Target, a germin-like protein from lamiids: MNRVVLKPGGLNAPHVHPRAAELALVMDGKLFVGFVTTGNVFYWKIVTSGELFVIPPGLVHFQLNIGHENARFFASFNSQNPGIQFAPLALFNSTPSIPDLVLSKAFQVNQSIIELIKSRFATVSTVSTVLKSAY

Starting design, a 73-residue minibinder: MKLIDEKYGDKRVVMEAYPSEDEEGNPILAINLIIYFDGRKFRGSLPYNADASDEEVREYAREIYEAVKEILS

Computed backbone of the complex, before any changes:
């Protein structure tokens, strides 16, 4: 079981656990949490102390601390090897890079915009501000 | 519809499903979860397909319960 701490304004960026569902028990703080289904439906909640949230297996989700103090939750998974893949890093900061042509077609934008986005991730080593996570 | 009600010492997990609506008024099945852990009570609900059969709901509940078992162990 993992303890997660997010500073005020901290974001656990959109990501998936490819091999597990996630259950989280909120100890402290105020979290904006949500996930997107395979039917592209966005479900979200604002959760505080004494509330829990569940992320169905393999879905894109995030947690954002919208409160003024640290948010803390205990996370558990139905697998000892849940995996993690952050969507912004997978799309824009892989090694080797996904070709601009693929991304420009997928996002329906000019390749110059894709290069701009990629350049922003080249200078950032993480898209999440998790203070503590223990696996 | 009661799905799970299990105790492990002073820890307890309760799962129930009932008809509900999302924020736009569309029908859903709300799966309520209550977990007694570390001397505290944690509650939440998650949406599920309103058209799900009882068997599908029970199977989904068992899948979520596996994550809960990690906390209870």
């Amino acid at each position: 079981m993992n303890r997660v701490v997010l500073k005020p304004g901290g974001l656990n960026a959109p990501h998936v656990h490819p091999r597990a569902a996630e259950l989280a028990l909120v100890m402290d703080g105020k979290l904006f949490v949500g996930f997107v289904t395979t039917g592209n439906v966005f479900y979200w909640k604002i959760v505080t102390s004494g509330e829990l949230f569940v992320i169905p297996p393999g879905l894109v989700h995030f947690q954002l601390n919208i409160g003024h103090e640290n948010a803390r939750f205990f996370a558990s998974f139905n697998s000892q090897n849940p995996g993690i893949q952050f969507a912004p890093l997978a799309l824009f900061n892989s090694t080797p890079s996904i070709p601009d042509l693929v991304l420009s077609k997928a996002f329906q934008v000019n390749q110059s915009i894709i290069e701009l986005i990629k350049s922003r991730f080249a200078t950032v080593s993480t898209v999440s501000t998790v203070l503590k996570s223990a696996y | 519809m009661k799905l799970i009600d299990e105790k492990y010492g002073d820890k307890r997990v309760v799962m129930e499903a009932y008809p509900s609506e999302d924020e736009e008024g569309n029908p859903i099945l709300a799966i309520n979860l209550i977990i007694y852990f570390d001397g505290r009570k944690f509650r939440g609900s998650l949406p599920y397909n309103a058209d799900a059969s009882d068997e599908e709901v029970r199977e989904y509940a068992r899948e979520i319960y596996e994550a809960v078992k990690e906390i209870l162990s």

The site lay mostly on the target's β-strands, where Leu23, Leu25, Met27, Leu52, Val54 and Phe74 formed a hydrophobic surface, with the more polar Asp28, Ser49, Ser76 and Asn78 nearby. The binder met it with its third and fourth strands and its helix. On the fourth strand, binder Arg43 made backbone hydrogen bonds with target Gly50 and Leu52, pairing the two proteins edge to edge.

All structures and binding effects described here were computed, and none was observed in an experiment. Each trial made substitutions in the running best, which at first was the starting design.

## Trial 1

Arg40 to Ile and Leu46 to Ala, both on the fourth strand, were predicted to make binding far worse, and were discarded. No reliable complex emerged. Binder Arg40 had lain against target Met27 and hydrogen-bonded to its backbone and to Ser49, while binder Leu46 had covered target Val54. Isoleucine has no side-chain hydrogen-bond donors and alanine has little reach, so either loss could have mattered.

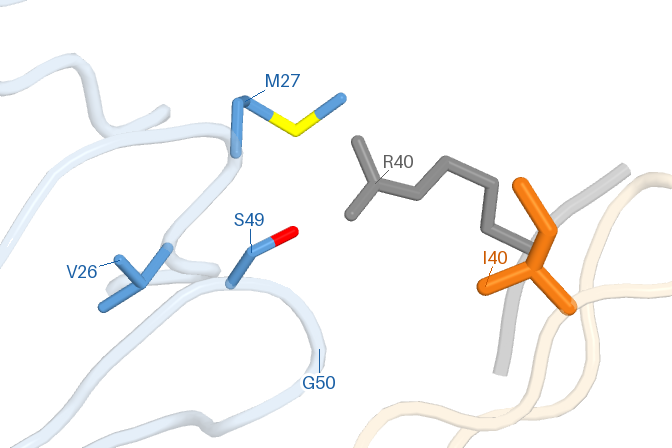
Arg40 to Ile, laid onto the earlier design's pose near target Met27 and Ser49, with the old side chain gray, the new one orange and target residues blue. In every panel, a dashed line is a polar contact in that particular model; only those that persist from model to model count as bonds in the text.

## Trial 2

With Ala67 to Met and Glu70 to Lys in the helix, the design was predicted to bind better and became the running best. Binder Met67 kept alanine's contacts with target Ser76, Phe77 and Asn78 and also reached Ala21 and Leu23. Binder Lys70 retained a hydrogen bond to the backbone of target Phe77. Elsewhere, binder Ile71 gained target Phe74, while binder Ile35 lost target Leu23 and Leu52. Methionine's longer hydrophobic reach was a plausible benefit, though neither substitution was tested alone.

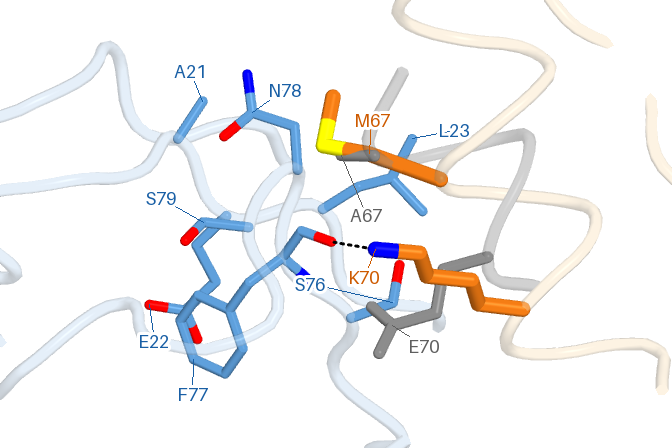
Ala67 to Met and Glu70 to Lys, with target Ala21, Leu23, Ser76, Phe77 and Asn78.

## Trial 3

Ile35 to Val on the third strand and Lys41 to Arg on the fourth gave better predicted binding, and both were carried forward. The smaller binder Val35 still rested on target Leu25, and Arg41, like the lysine, only grazed target Gly50. Nearby, binder Arg40 exchanged its hydrogen bond to target Ser49 for a salt bridge with Asp28. That charge pairing may have helped, since the substituted residues' own contacts explained little.

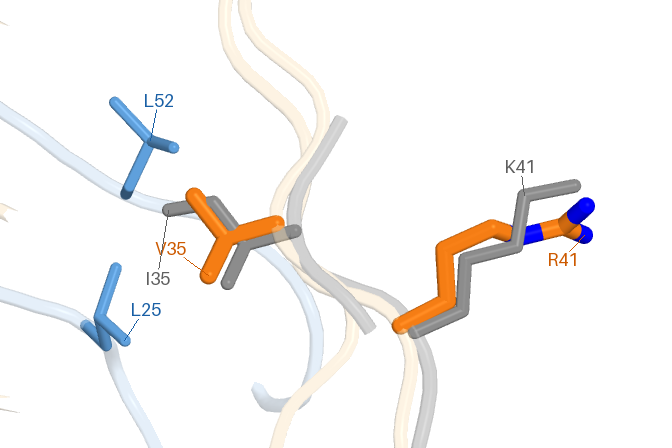
Ile35 to Val and Lys41 to Arg, with target Leu25 and Leu52.

## Trial 4

Phe42 to Ser and Gly44 to Arg, on the fourth strand, produced a design predicted to bind far worse. It had no dependable docking position and was dropped. The ring of binder Phe42 had spanned target Leu25, Val26, Met27 and Gly50, a surface that small, polar serine could hardly cover. Arginine also put bulk and charge where binder Gly44 had just brushed target Leu52.

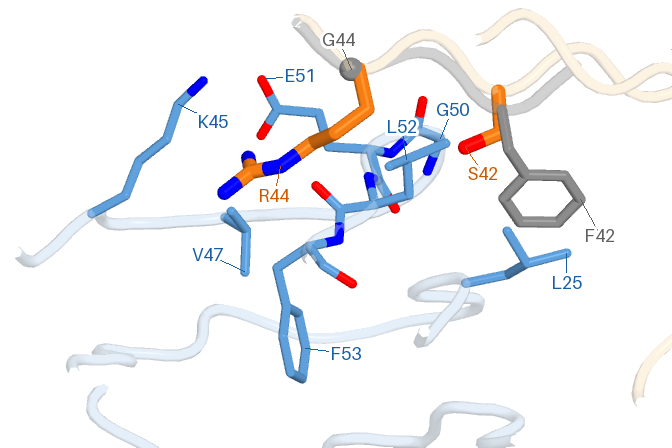
Phe42 to Ser and Gly44 to Arg, laid onto the earlier design's pose near target Leu25, Gly50 and Leu52.

## Trial 5

This trial combined Phe37 to Leu, Tyr60 to Phe, Lys70 to Val and Ile71 to Leu. Predicted binding was worse, so the running best stood. On the third strand, binder Leu37 gave up the ring's contact with target Phe74 and only skimmed Leu25. In the helix, Val70 touched target Ser76 but lost the hydrogen bond to Phe77, Phe60 lost a faint contact with target Val54, and Leu71 kept isoleucine's partners. Binder Arg40 also switched from target Asp28 back to Ser49. Several small losses may have added up.

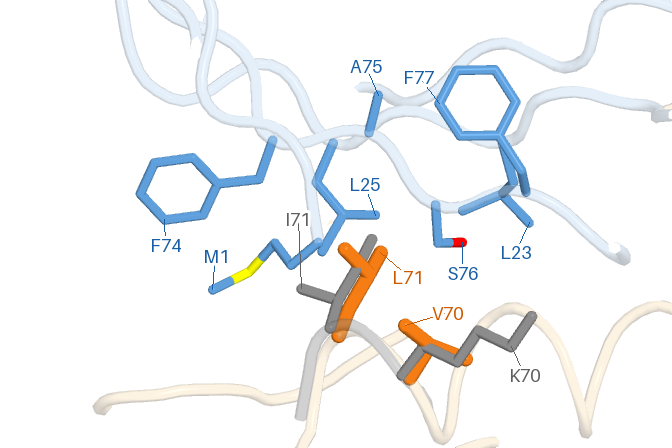
Ile71 to Leu and Lys70 to Val, with target Leu25, Phe74, Ser76 and Phe77.

## Trial 6

After Phe42 to Ile and Met67 to Glu, the design was predicted to bind far worse and was set aside. The complex could not be modelled with confidence. Isoleucine kept binder position 42 hydrophobic but lacked the broad face of a ring. Glutamate brought a charge to where binder Met67 had met target Ala21, Leu23 and Phe77, and burying an unpaired charge is generally costly.

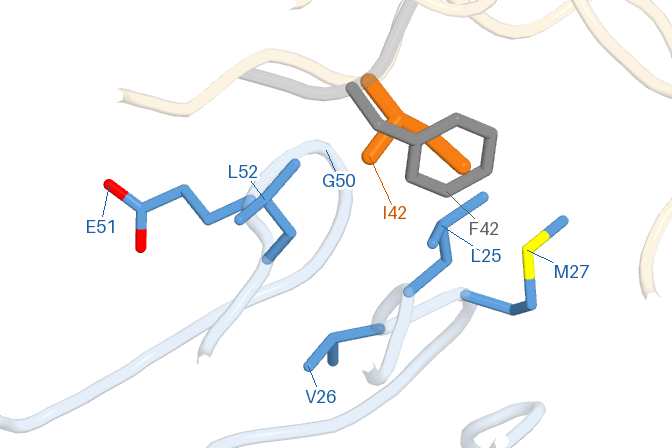
Phe42 to Ile, with target Leu25, Val26, Met27 and Gly50.

## Trial 7

Phe42 to Leu together with Lys70 to Glu made predicted binding far worse, and neither was kept. Again there was no trustworthy complex. Binder Glu70 had hydrogen-bonded to target Phe77 in the starting design, so suspicion fell mainly on position 42. Even leucine may have been too small to replace the ring over target Leu25 and Met27.

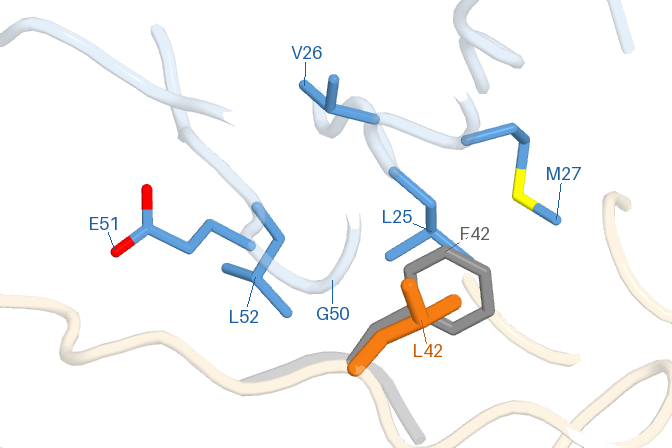
Phe42 to Leu, with target Leu25, Val26, Met27 and Gly50.

## Trial 8

Phe37 to Trp, made alone, was predicted to bind better and gave the new running best. Binder Phe37 had contacted only target Phe74, whereas tryptophan also reached Leu25 and Met27. Binder Arg40 regained its hydrogen bond to target Ser49 while keeping the salt bridge. The gain belonged to this one substitution, probably because the double ring covered more of the hydrophobic surface.

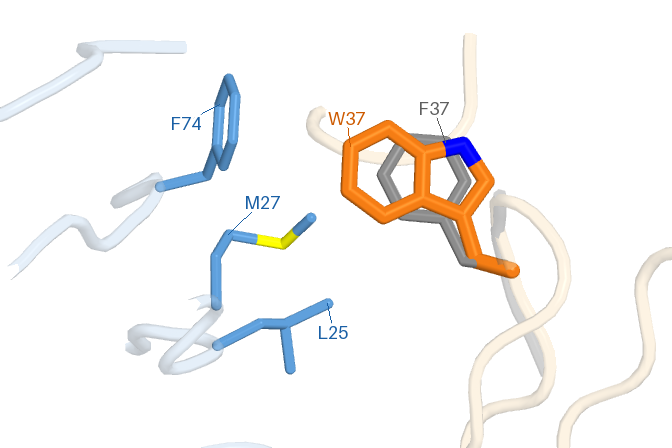
Phe37 to Trp, with target Leu25, Met27 and Phe74.

## Trial 9

Leu33 to Val, Arg40 to Glu, Met67 to Leu and Ile71 to Leu led to far worse predicted binding and were rejected. No convincing bound arrangement was found. The charge reversal was a natural suspect: binder Glu40 would be expected to repel target Asp28, which arginine had paired with, although target Arg72 was also close. Shorter side chains at binder positions 33 and 67 may also have loosened packing against target Leu52 and Leu23, respectively.

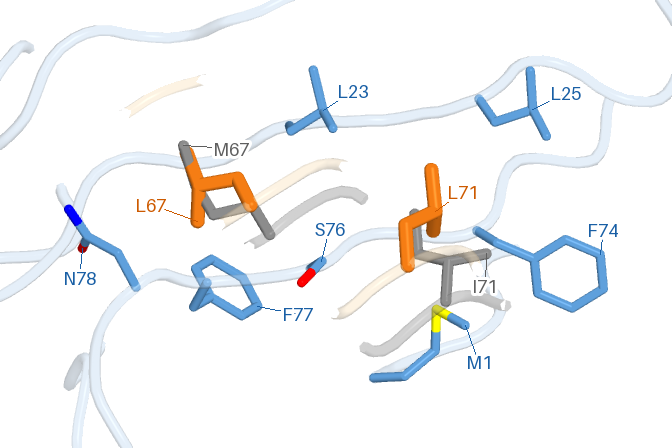
Ile71 to Leu and Met67 to Leu, with target Leu23, Leu25, Phe74 and Phe77.

## Trial 10

A design with Leu33 to Lys, Trp37 to Met, Arg43 to Ala and Lys70 to Gln was predicted to bind far worse, leaving the running best in place. Binder Lys33 set a charged side chain against hydrophobic target Leu52 and Val54. Binder Met37 lost target Met27, Gln70 lost the hydrogen bond to target Phe77, and the salt bridge from binder Arg40 disappeared. The blame could not be divided. Binder Ala43 did preserve the strand pairing, which used only backbone atoms.

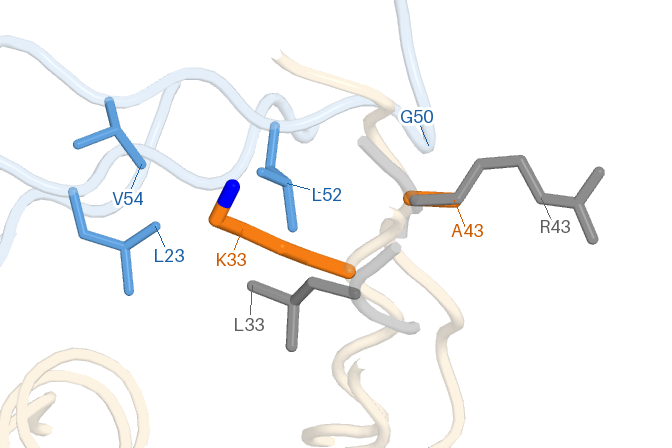
Arg43 to Ala and Leu33 to Lys, with target Gly50, Leu52 and Val54.

## Trial 11

Trp37 to Ile, Arg41 to Tyr, Leu46 to Ile and Val68 to Asp were made together. The prediction was far worse binding, with no credible complex, and the set was abandoned. Isoleucine was unlikely to match the spread of binder Trp37 over target Leu25, Met27 and Phe74. In the helix, aspartate placed a charge where binder Val68 had touched target Leu23. Either could have outweighed the other two substitutions.

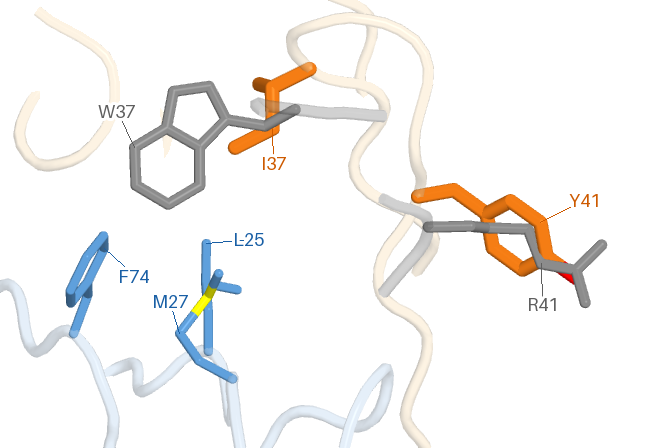
Trp37 to Ile and Arg41 to Tyr, with target Leu25, Met27 and Phe74.

## Trial 12

Tyr8 to Met, Lys11 to Asn, Met15 to Ile and Ile64 to Leu yielded a design predicted to bind better, which took over as the running best. The first three lay on the binder's first two strands and had no stable target contact before or after. In the helix, binder Ile64 had packed against target Val54, whereas leucine only lightly touched Val54 and Leu23. The contacts did not explain the gain.

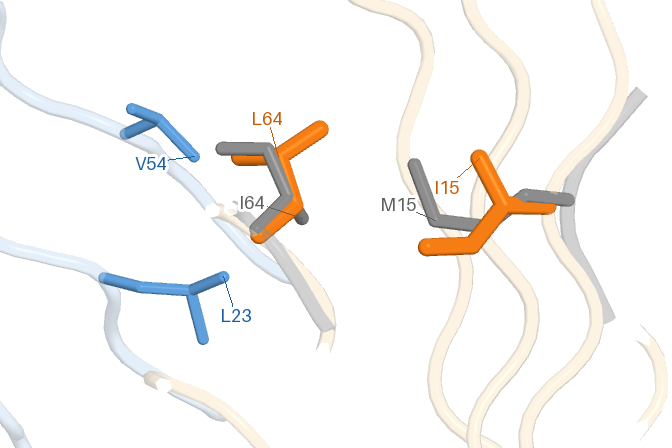
Ile64 to Leu and Met15 to Ile, with target Leu23 and Val54.

## Trial 13

Leu64 to Tyr on its own was predicted to bind far worse and was not retained. Yet binder Tyr64 pressed more fully on target Leu23 and Val54, and binder Met67 added contacts with target Glu22 and Ser76. More contact did not mean a better design. Since isoleucine and leucine had both been accommodated, the larger ring may have crowded the helix or buried its hydroxyl unfavorably.

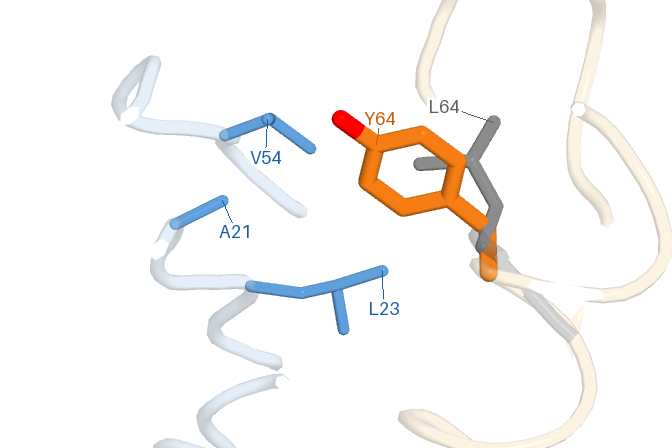
Leu64 to Tyr, with target Ala21, Leu23 and Val54.

## Trial 14

The single substitution Leu33 to Arg, on the third strand, made predicted binding far worse and was discarded. Binder Arg33 still contacted target Leu52, so the difference probably lay in chemistry: a charged group now occupied a hydrophobic spot. The result was consistent with trial 10, which had included lysine here.

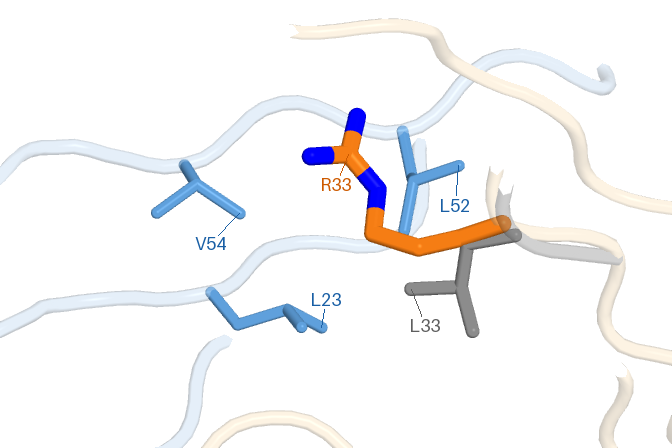
Leu33 to Arg, with target Leu23, Leu52 and Val54.

## Trial 15

Leu46 to Ile left predicted binding essentially unchanged, and the running best kept its leucine. Both binder side chains sat against target Val54, which apparently accepted either branching pattern. This suggested that the same substitution had contributed little to the loss in trial 11.

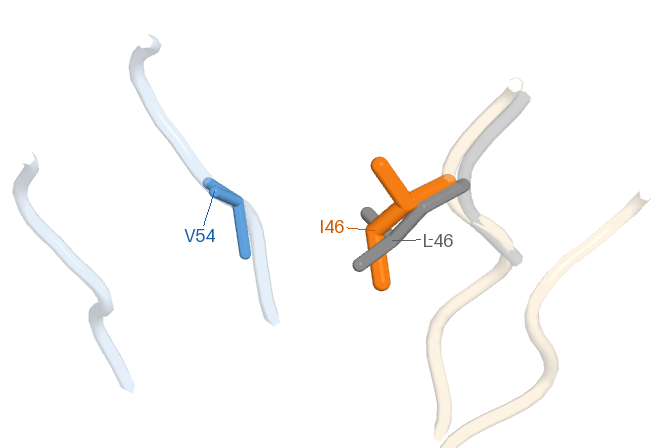
Leu46 to Ile, with target Val54.

## Trial 16

With Val35 to Tyr and Trp37 to Met, the design was predicted to bind far worse and went no further. Binder Tyr35 contacted target Leu25, as valine had, but Met37 held none of tryptophan's contacts. Binder Arg40 lost its salt bridge, and binder Ile71 lost target Met1. Methionine had still reached target Leu25 and Phe74 in trial 10, so the bulky neighboring tyrosine may have displaced it here.

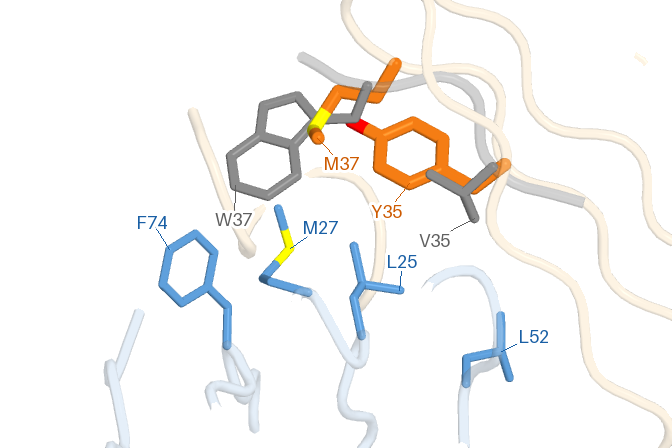
Trp37 to Met and Val35 to Tyr, with target Leu25, Met27, Leu52 and Phe74.

## Trial 17

Leu46 to Gln and Glu63 to Val gave worse predicted binding and were not adopted. Binder Gln46 remained against target Val54 but offered it a polar amide. In the helix, binder Val63 still touched target Asn78 but could not make glutamate's hydrogen bond. Each plausibly matched its partner less well.

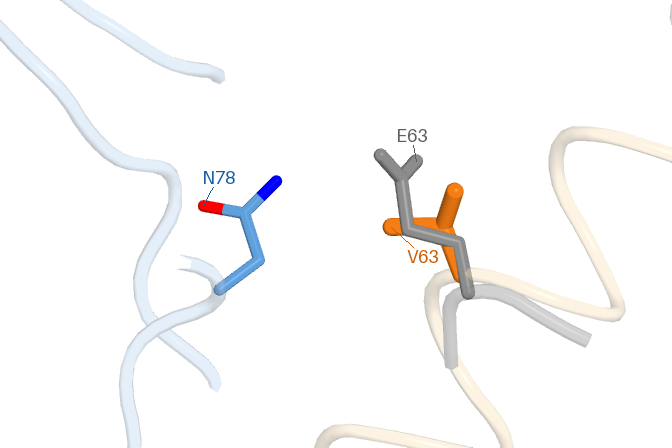
Glu63 to Val, with target Asn78.

## The overall best

The best design came from trial 12 and carried the substitutions of trials 2, 3, 8 and 12. It was predicted to bind far better than the starting design, with a confidently modelled interface.

Final sequence: MKLIDEKMGDNRVVIEAYPSEDEEGNPILAINLIVYWDGRRFRGSLPYNADASDEEVREYARELYEMVKKILS

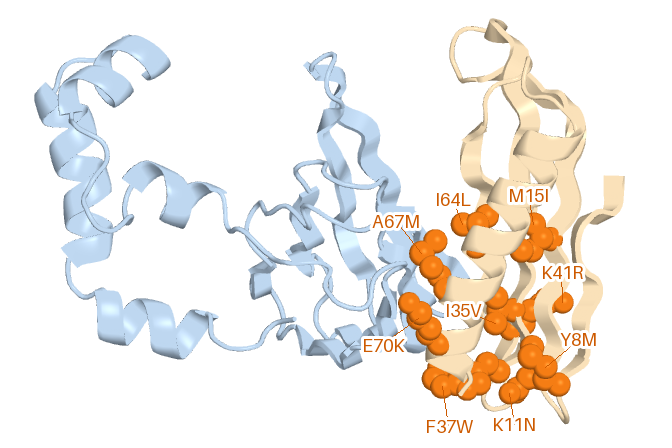
The final complex, with the target pale blue, the binder pale orange and side chains that differ from the start as orange spheres.

## What this target wanted

The predictions favored broad aromatic side chains over target Leu25, Met27 and Phe74. Tryptophan at binder position 37 had the clearest support. Every design lacking binder Phe42 was predicted to bind far worse, though each also carried a second substitution.

Around those rings, the predictions favored medium-sized hydrophobic binder residues: Leu33 on target Leu52, Val35 on Leu25, Leu or Ile at 46 on Val54, and Leu64 beside Val54. Along the helix, binder Met67 and Val68 covered target Leu23, while binder Ile71 lay across target Leu25 and Phe74.

At the margins, the favored design used polar partners. Binder Arg40 engaged target Asp28, Ser49 and the Met27 backbone, binder Glu63 bonded to target Asn78, and binder Lys70 to the target's Phe77 backbone. The backbone of binder position 43 maintained the strand pairing.

The predictions argued most directly against arginine at binder position 33 and tyrosine at 64. Combined substitutions also cautioned against shrinking the rings at 37 and 42, replacing Arg40, enlarging Val35 to tyrosine, or putting acidic residues at 67 and 68.